User: The target is 1-deoxy-D-xylulose-5-phosphate synthase from Pseudomonadota, possibly just one domain of it: MREARSRIMYIEDKSLGLAGPARIGRVYFSKSGKTLYYRGKTFQSLKGRGCKSNFYDIESGDEYWISGPRKDRNDRLYGGNDGVVVDEDIAQEYFAYVSGVPK

The starting design is an 89-residue minibinder: DELPFGELQEELMRNMGLAKIVAKLDKEQEKRFKKVMGELEDVFDDLSDKDREEMLEKIKENLKNVKNFDQFEKVMKEIMKEFKKLLAQ

Folding the sequences together gives this model.
């Protein structure tokens, strides 16, 4: 079975305010690339209609900021860089990326 | 390389000071902001890669001195008007 198209990304829950719980994890894309899947959640683009967000969870309606990740680890738009959980299954690949070391 | 709208949105929020403006919007301004950004995505998605790059450069140049939402809204509407004319040709 061929691997679905995926990318390591920064995922931040914006439902409670300007800054929220955030993770670095592997996000899978639909064939069209307009739908994202992560940790059992399905996201669709807000199509510019979010203020601090760009995607929403179709089941809950909760809004998210899904981007990057940045090499400088400055993914948060508001607040500092602390409190970002790196998913264990992609941690080695992610830390190689942010350090600039080729795989 | 293609410049998807998400990259434009991130550039505006992170590097062009939009995040600070967004943090201070009242409810009416938020509604207007969402309308402007939705229209921006619609225009941007219809542009060629070359015109997307040109739009980004125009936005960067014209947002350098923007300090509040009213200035942002005016600048973005003017830029979108220019590029909508391009799409109508």
């Amino acid at each position: 079975m061929r691997e679905a198209r995926s990318r390591i990304m920064y995922i931040e829950d914006k439902s409670l305010g300007l800054a929220g719980p955030a993770r670095i994890g592997r996000v899978y894309f639909s064939k069209s690339g307009k739908t994202l899947y992560y940790r059992g959640k399905t996201f669709q683009s807000l199509k510019g209609r979010g203020c601090k967000s760009n995607f929403y969870d179709i089941e809950s309606g909760d809004e998210y900021w899904i981007s990057g990740p940045r090499k400088d680890r400055n993914d948060r738009l508001y607040g500092g860089n602390d409190g970002v959980v790196v998913d264990e299954d992609i941690a080695q690949e992610y830390f190689a990326y942010v350090s600039g070391v080729p795989k | 390389d293609e410049l998807p709208f998400g990259e434009l949105q991130e550039e505006l929020m992170r590097n062009m000071g939009l995040a600070k403006i967004v943090a201070k919007l009242d409810k009416e301004q938020e509604k207007r902001f969402k309308k402007v950004m939705g229209e921006l995505e619609d225009v941007f998605d219809d542009l060629s890669d070359k015109d997307r790059e040109e739009m980004l450069e125009k936005i960067k140049e014209n947002l350098k001195n923007v300090k509040n939402f009213d200035q942002f809204e005016k600048v973005m509407k003017e830029i979108m008007k220019e590029f909508k004319k391009l799409l109508a040709q």

Where does it sit?

Model: Binder helix 1 lies against the target's strand residue W65 and the loop running from R70 to Y78. Helix 2 meets target Y78 and C51, and helix 3 follows the target loop from K47 to C51. Every structure and binding effect discussed here is a computed prediction, not a measurement.

User: With the starting design as the reference, can the R14F candidate out-bind it?

Model: No, it is predicted to tie, so the reference stays. Binder R14, on helix 1, hydrogen-bonds to the backbone of target N74, D75 and R76, but sits near the positive R70. Phenylalanine gives up those bonds, removes the like charge and adds contact with target W65. The gains and losses may cancel.

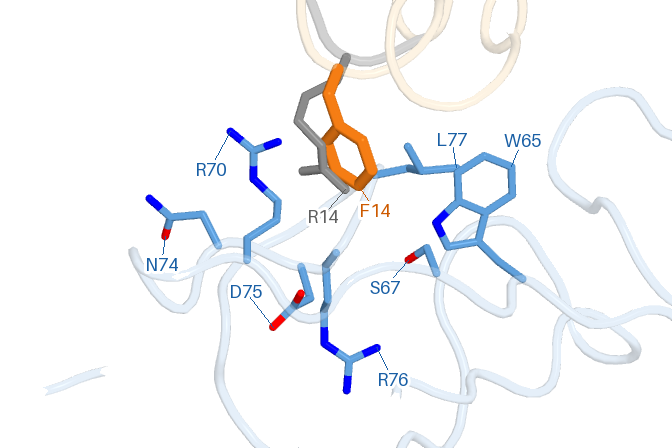
R14F beside target W65, R70, D75 and L77, with the old side chain gray, the new one orange and target residues blue. Here and below, any dashes link polar atoms that lie close in one sampled model; only those that persist from model to model count as bonds in the text.

User: Characterise the binding outcome of V22L.

Model: Predicted binding is greatly impaired. Binder V22, on helix 2, rests against target C51, and with leucine the binder has no reliable placement. Both side chains are hydrophobic, so shape may matter, but the contacts do not explain the loss.

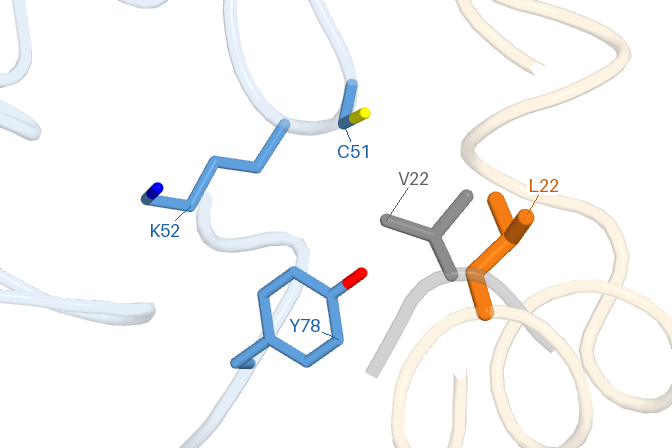
V22L overlaid on the reference pose, near target C51, K52 and Y78.

User: Does E30Y improve binding to the target?

Model: No, it makes predicted binding far worse. Binder E30, on helix 3, touches target C51. Tyrosine replaces a flexible acid with a bulky ring, and the resulting complex is too uncertain to assign new contacts.

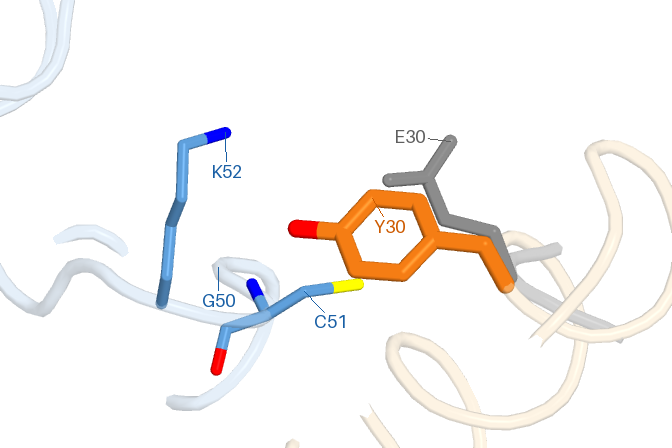
E30Y overlaid on the reference pose, near target G50, C51 and K52.

User: Can the L25F candidate out-bind the reference?

Model: No, it is predicted to fall short. Binder L25 lies in a loop and only grazes target C51. The candidate has no dependable pose; one possibility is that the ring disturbs the binder's own packing.

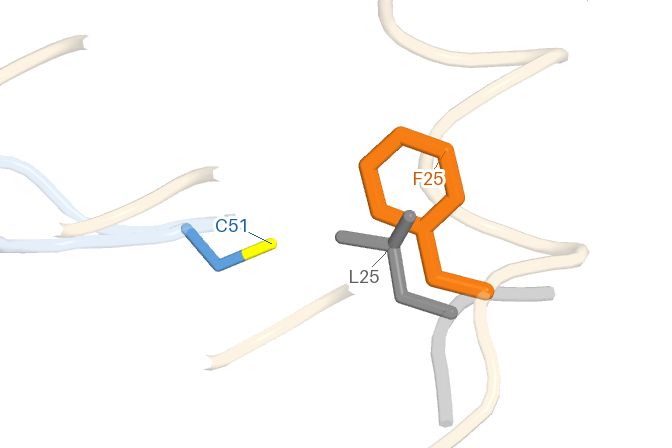
L25F beside target C51.

User: How would you characterise the outcome of E30W?

Model: Modelled binding is greatly impaired. Where binder E30 meets target C51, tryptophan yields no trustworthy arrangement. Together with E30Y, this suggests that the position either needs its acid or accommodates large rings poorly.

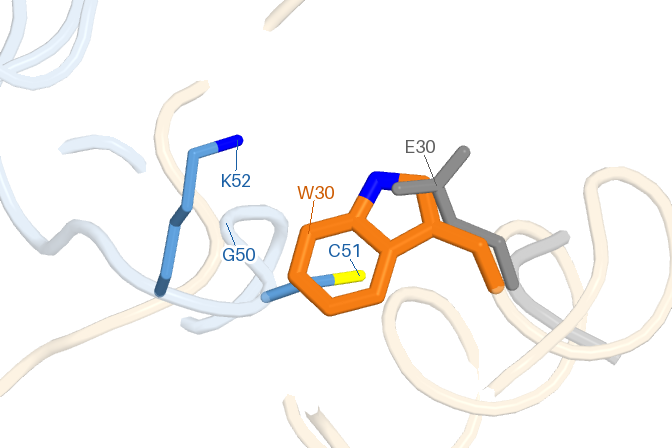
E30W overlaid on the reference pose, near target G50, C51 and K52.

User: Does E10S with A19V improve binding?

Model: No, the pair makes predicted binding far worse. Binder E10, on helix 1, lies against target W65, while A19, on helix 2, touches target Y78 and hydrogen-bonds to it through the backbone. The candidate's placement is unresolved, and neither mutation can be blamed alone.

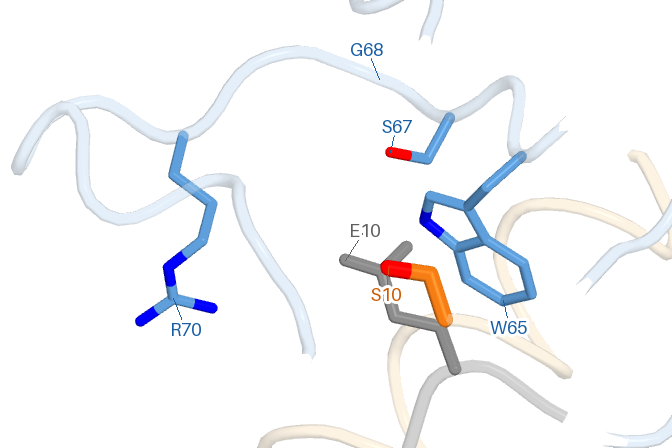
E10S near target W65, S67, G68 and R70.

User: Can E10R out-bind the reference?

Model: No, it falls far short in the prediction. Binder E10 contacts target W65, whereas the arginine's contacts cannot be established. Reversing the charge near target R70 and binder R14 may crowd positive groups together.

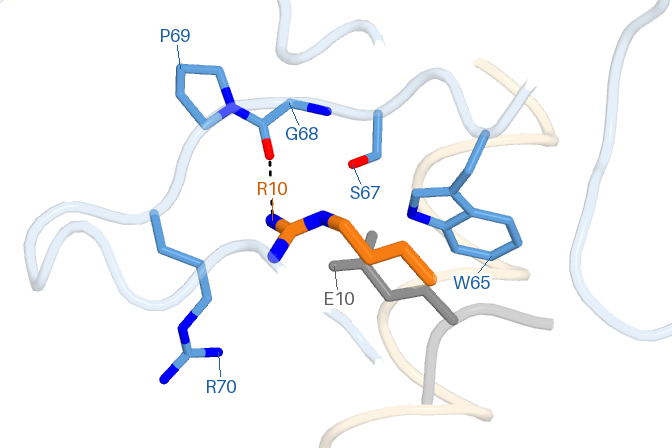
E10R near target W65, S67 and R70.

User: Characterise the binding outcome of M37D.

Model: Predicted binding is impaired. Binder M37, on helix 3, covers target G48, and the candidate has no settled pose. Glycine leaves its backbone accessible, and a short, charged aspartate probably covers that surface less well than methionine.

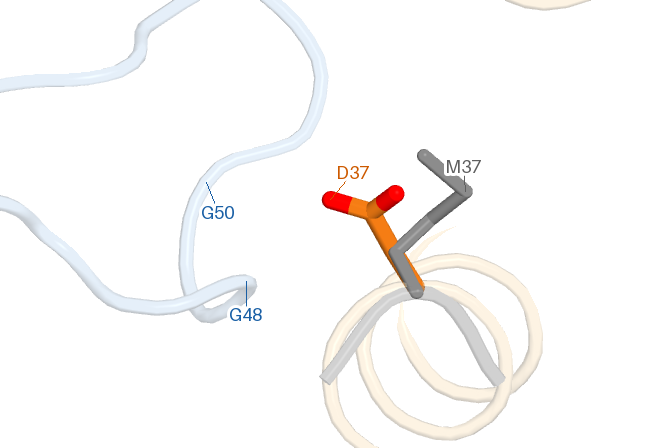
M37D beside target G48 and G50.

User: Does the binder mutation K34D improve binding?

Model: No, it is expected to make binding worse. Binder K34, on helix 3, lies along target R49 and C51; with aspartate, the docking is uncertain. An acid near arginine might seem attractive, but aspartate may lack the reach of lysine, or the positive charge itself may matter.

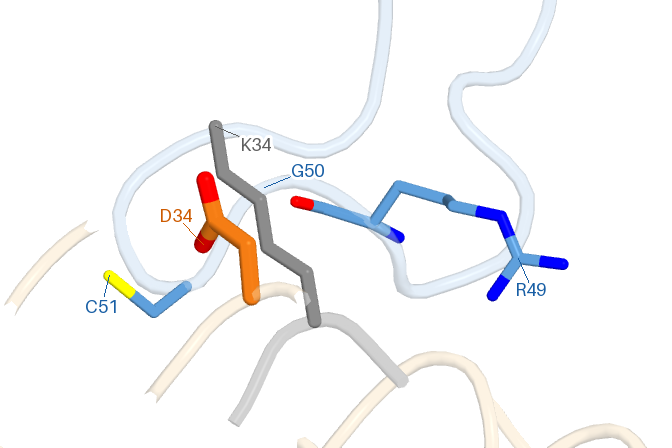
K34D beside target R49, G50 and C51.

User: Can E10S with M13W out-bind the reference?

Model: No, it is predicted to fall short. On binder helix 1, E10 meets target W65 and M13 meets target L77. One side chain shrinks as the other grows, and without a credible pose or single mutations their effects cannot be separated.

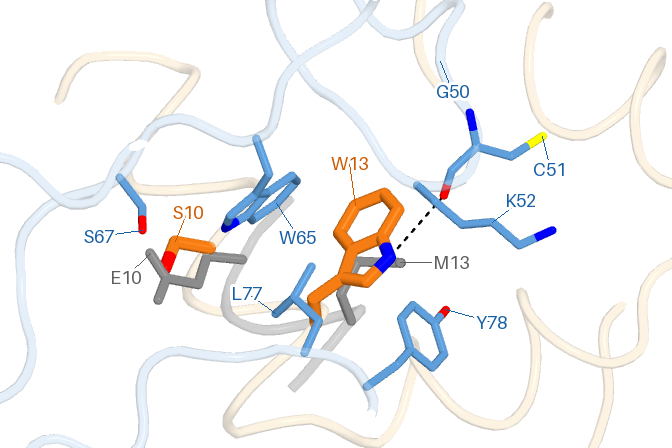
M13W and E10S near target K52, W65, S67 and L77.

User: Characterise the outcome of E10F with V22M.

Model: Computed binding is greatly impaired. The original binder residues touch target W65 and C51, respectively, but their replacements cannot be placed reliably. Phenylalanine could in principle stack on tryptophan, yet this pair shows no such benefit.

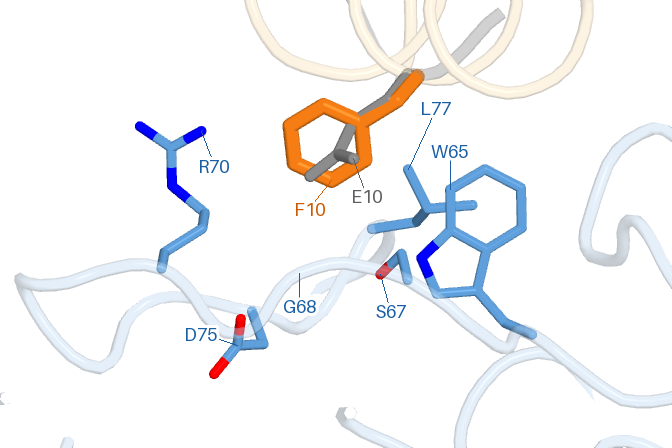
E10F near target W65, S67, R70 and L77.

User: Does M13L with F33D improve binding?

Model: No, it makes predicted binding far worse. Binder M13 contacts target L77, and F33, on helix 3, contacts target C51. The new interface is undefined. Trading a hydrophobic ring for a charge could disrupt packing, though M13L may also contribute.

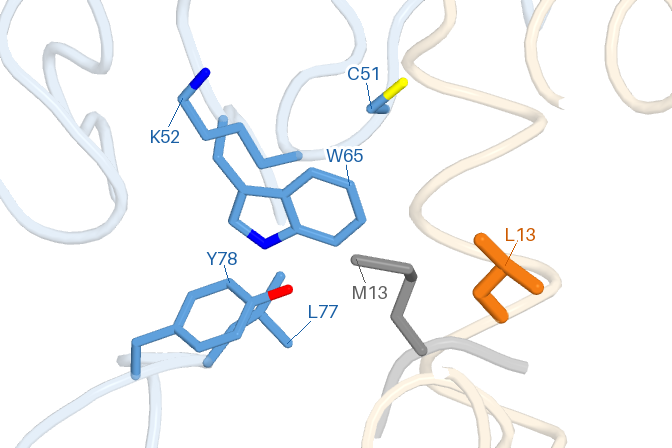
M13L overlaid on the reference pose, near target W65, L77 and Y78.

User: Can R14Y with E41Y out-bind the reference?

Model: Yes, by a large predicted margin, and this candidate becomes the reference. Binder Y14 removes the like charge beside target R70 while staying against R70, D75 and L77. It keeps the hydrogen bond to the D75 backbone, loses those to N74 and R76, and adds bonds to W65 and S67. On helix 3, binder Y41 keeps glutamate's contact with target K47 and also reaches G48. Binder E10 shifts from target W65 to S67.

Since phenylalanine at 14 only ties, the tyrosine hydroxyl plausibly helps, but neither mutation is tested alone.

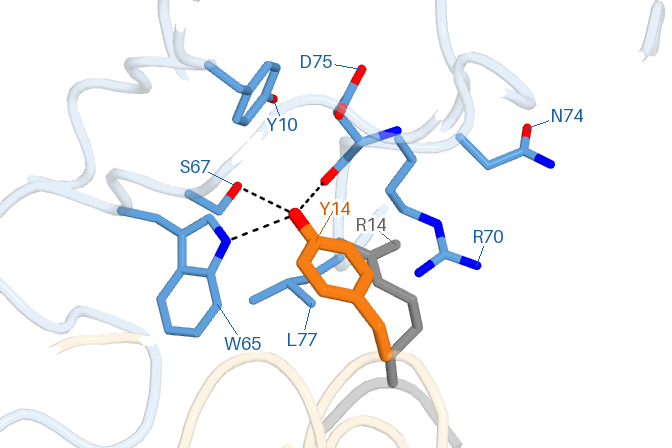
R14Y among target W65, S67, R70, D75 and L77.

User: Characterise the binding outcome of V22W.

Model: Predicted binding is improved, and W22 joins the reference. Binder V22 rests on target C51 and K52, whereas W22 hydrogen-bonds to K52 through its backbone. Binder M13 also gains contact with K52. The broad ring may seat helix 2 differently. Size alone cannot explain why leucine fares so poorly, and that comparison uses a different reference.

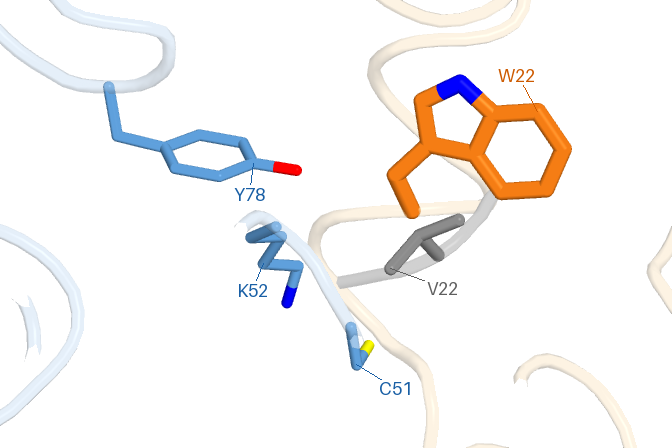
V22W beside target C51, K52 and Y78.

User: Does K34E with D42E, both on binder helix 3, improve binding?

Model: No, it makes modelled binding far worse. The pose shifts, although binder E34 keeps lysine's contacts with target R49, G50 and C51 and adds a hydrogen bond to the C51 backbone. Binder E42 loses the salt bridge that D42 makes with target R49, and binder M13 leaves target K52. An extra hydrogen bond need not mean a better interface.

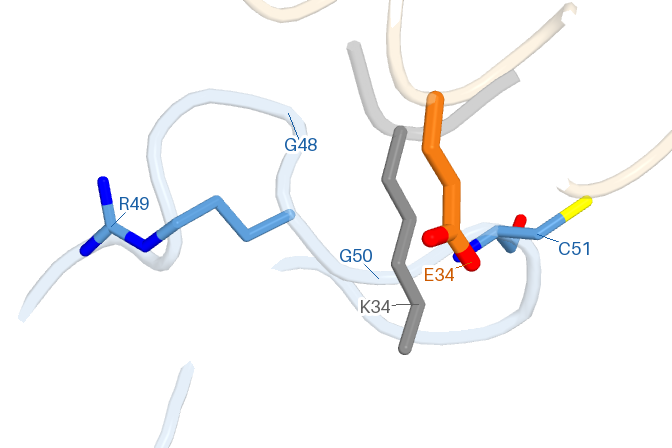
K34E beside target G48, R49, G50 and C51.

User: Can G6M out-bind the reference?

Model: Yes, it is predicted to bind far better, and it becomes the reference. Binder G6, on helix 1, makes no lasting target contact, while methionine reaches the hydrophobic strand residues L36, F55 and I66. It probably fills an empty space, and it also favors a helix more than glycine does.

The binder's N-terminus engages too: D1 forms a salt bridge with target R5, and D1 and E2 make backbone hydrogen bonds with target S32 and G33. Some contacts disappear, including the bond from binder W22 to target K52.

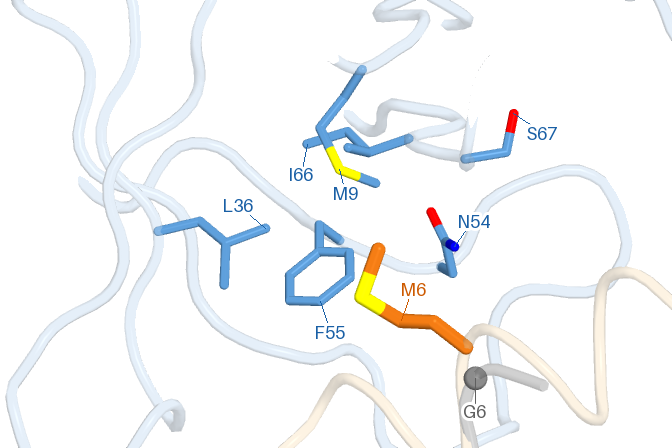
G6M among target M9, L36, F55 and I66.

User: Characterise the outcome of D42E alone.

Model: Predicted binding is essentially unchanged, so the reference keeps D42. Its salt bridge with target R49 gives way to glancing contact with K47 and R49, suggesting that the bridge is dispensable here. That points to K34E as the likelier cause of the earlier pair's loss, although the reference now also carries M6.

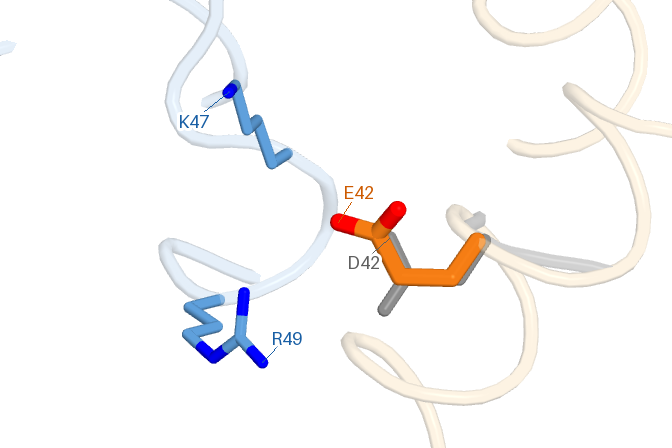
D42E beside target K47 and R49.

User: Which design is best overall?

Model: The one carrying G6M, R14Y, V22W and E41Y. It is predicted to bind far better than the start, with a confidently modelled interface: DELPFMELQEELMYNMGLAKIWAKLDKEQEKRFKKVMGELYDVFDDLSDKDREEMLEKIKENLKNVKNFDQFEKVMKEIMKEFKKLLAQ

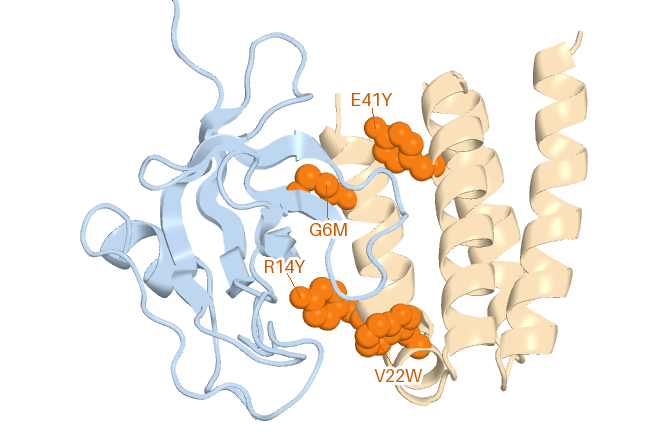
The final complex, with the target pale blue, the binder pale orange and the side chains from G6M, R14Y, V22W and E41Y as orange spheres.

User: What does this target want from a binder?

Model: The predictions favor a helix 1 with a flexible hydrophobic side chain at 6, against target L36, F55 and I66, and a hydrogen-bonding aromatic at 14, beside target W65 and S67. The gain with Y14 comes jointly with Y41, which rests on target K47. On helix 2 they favor tryptophan at 22, which in the final complex lies against target L18, C51, K52 and Y78.

They also favor keeping binder E10 and the residues along the target's G48 to C51 loop: L25, E30, K34 and M37. The case for keeping M13, A19 and F33 rests on their contacts and on paired mutations. They disfavor arginine at 10, leucine at 22, phenylalanine at 25, large aromatics at 30, and acids at 34 or 37.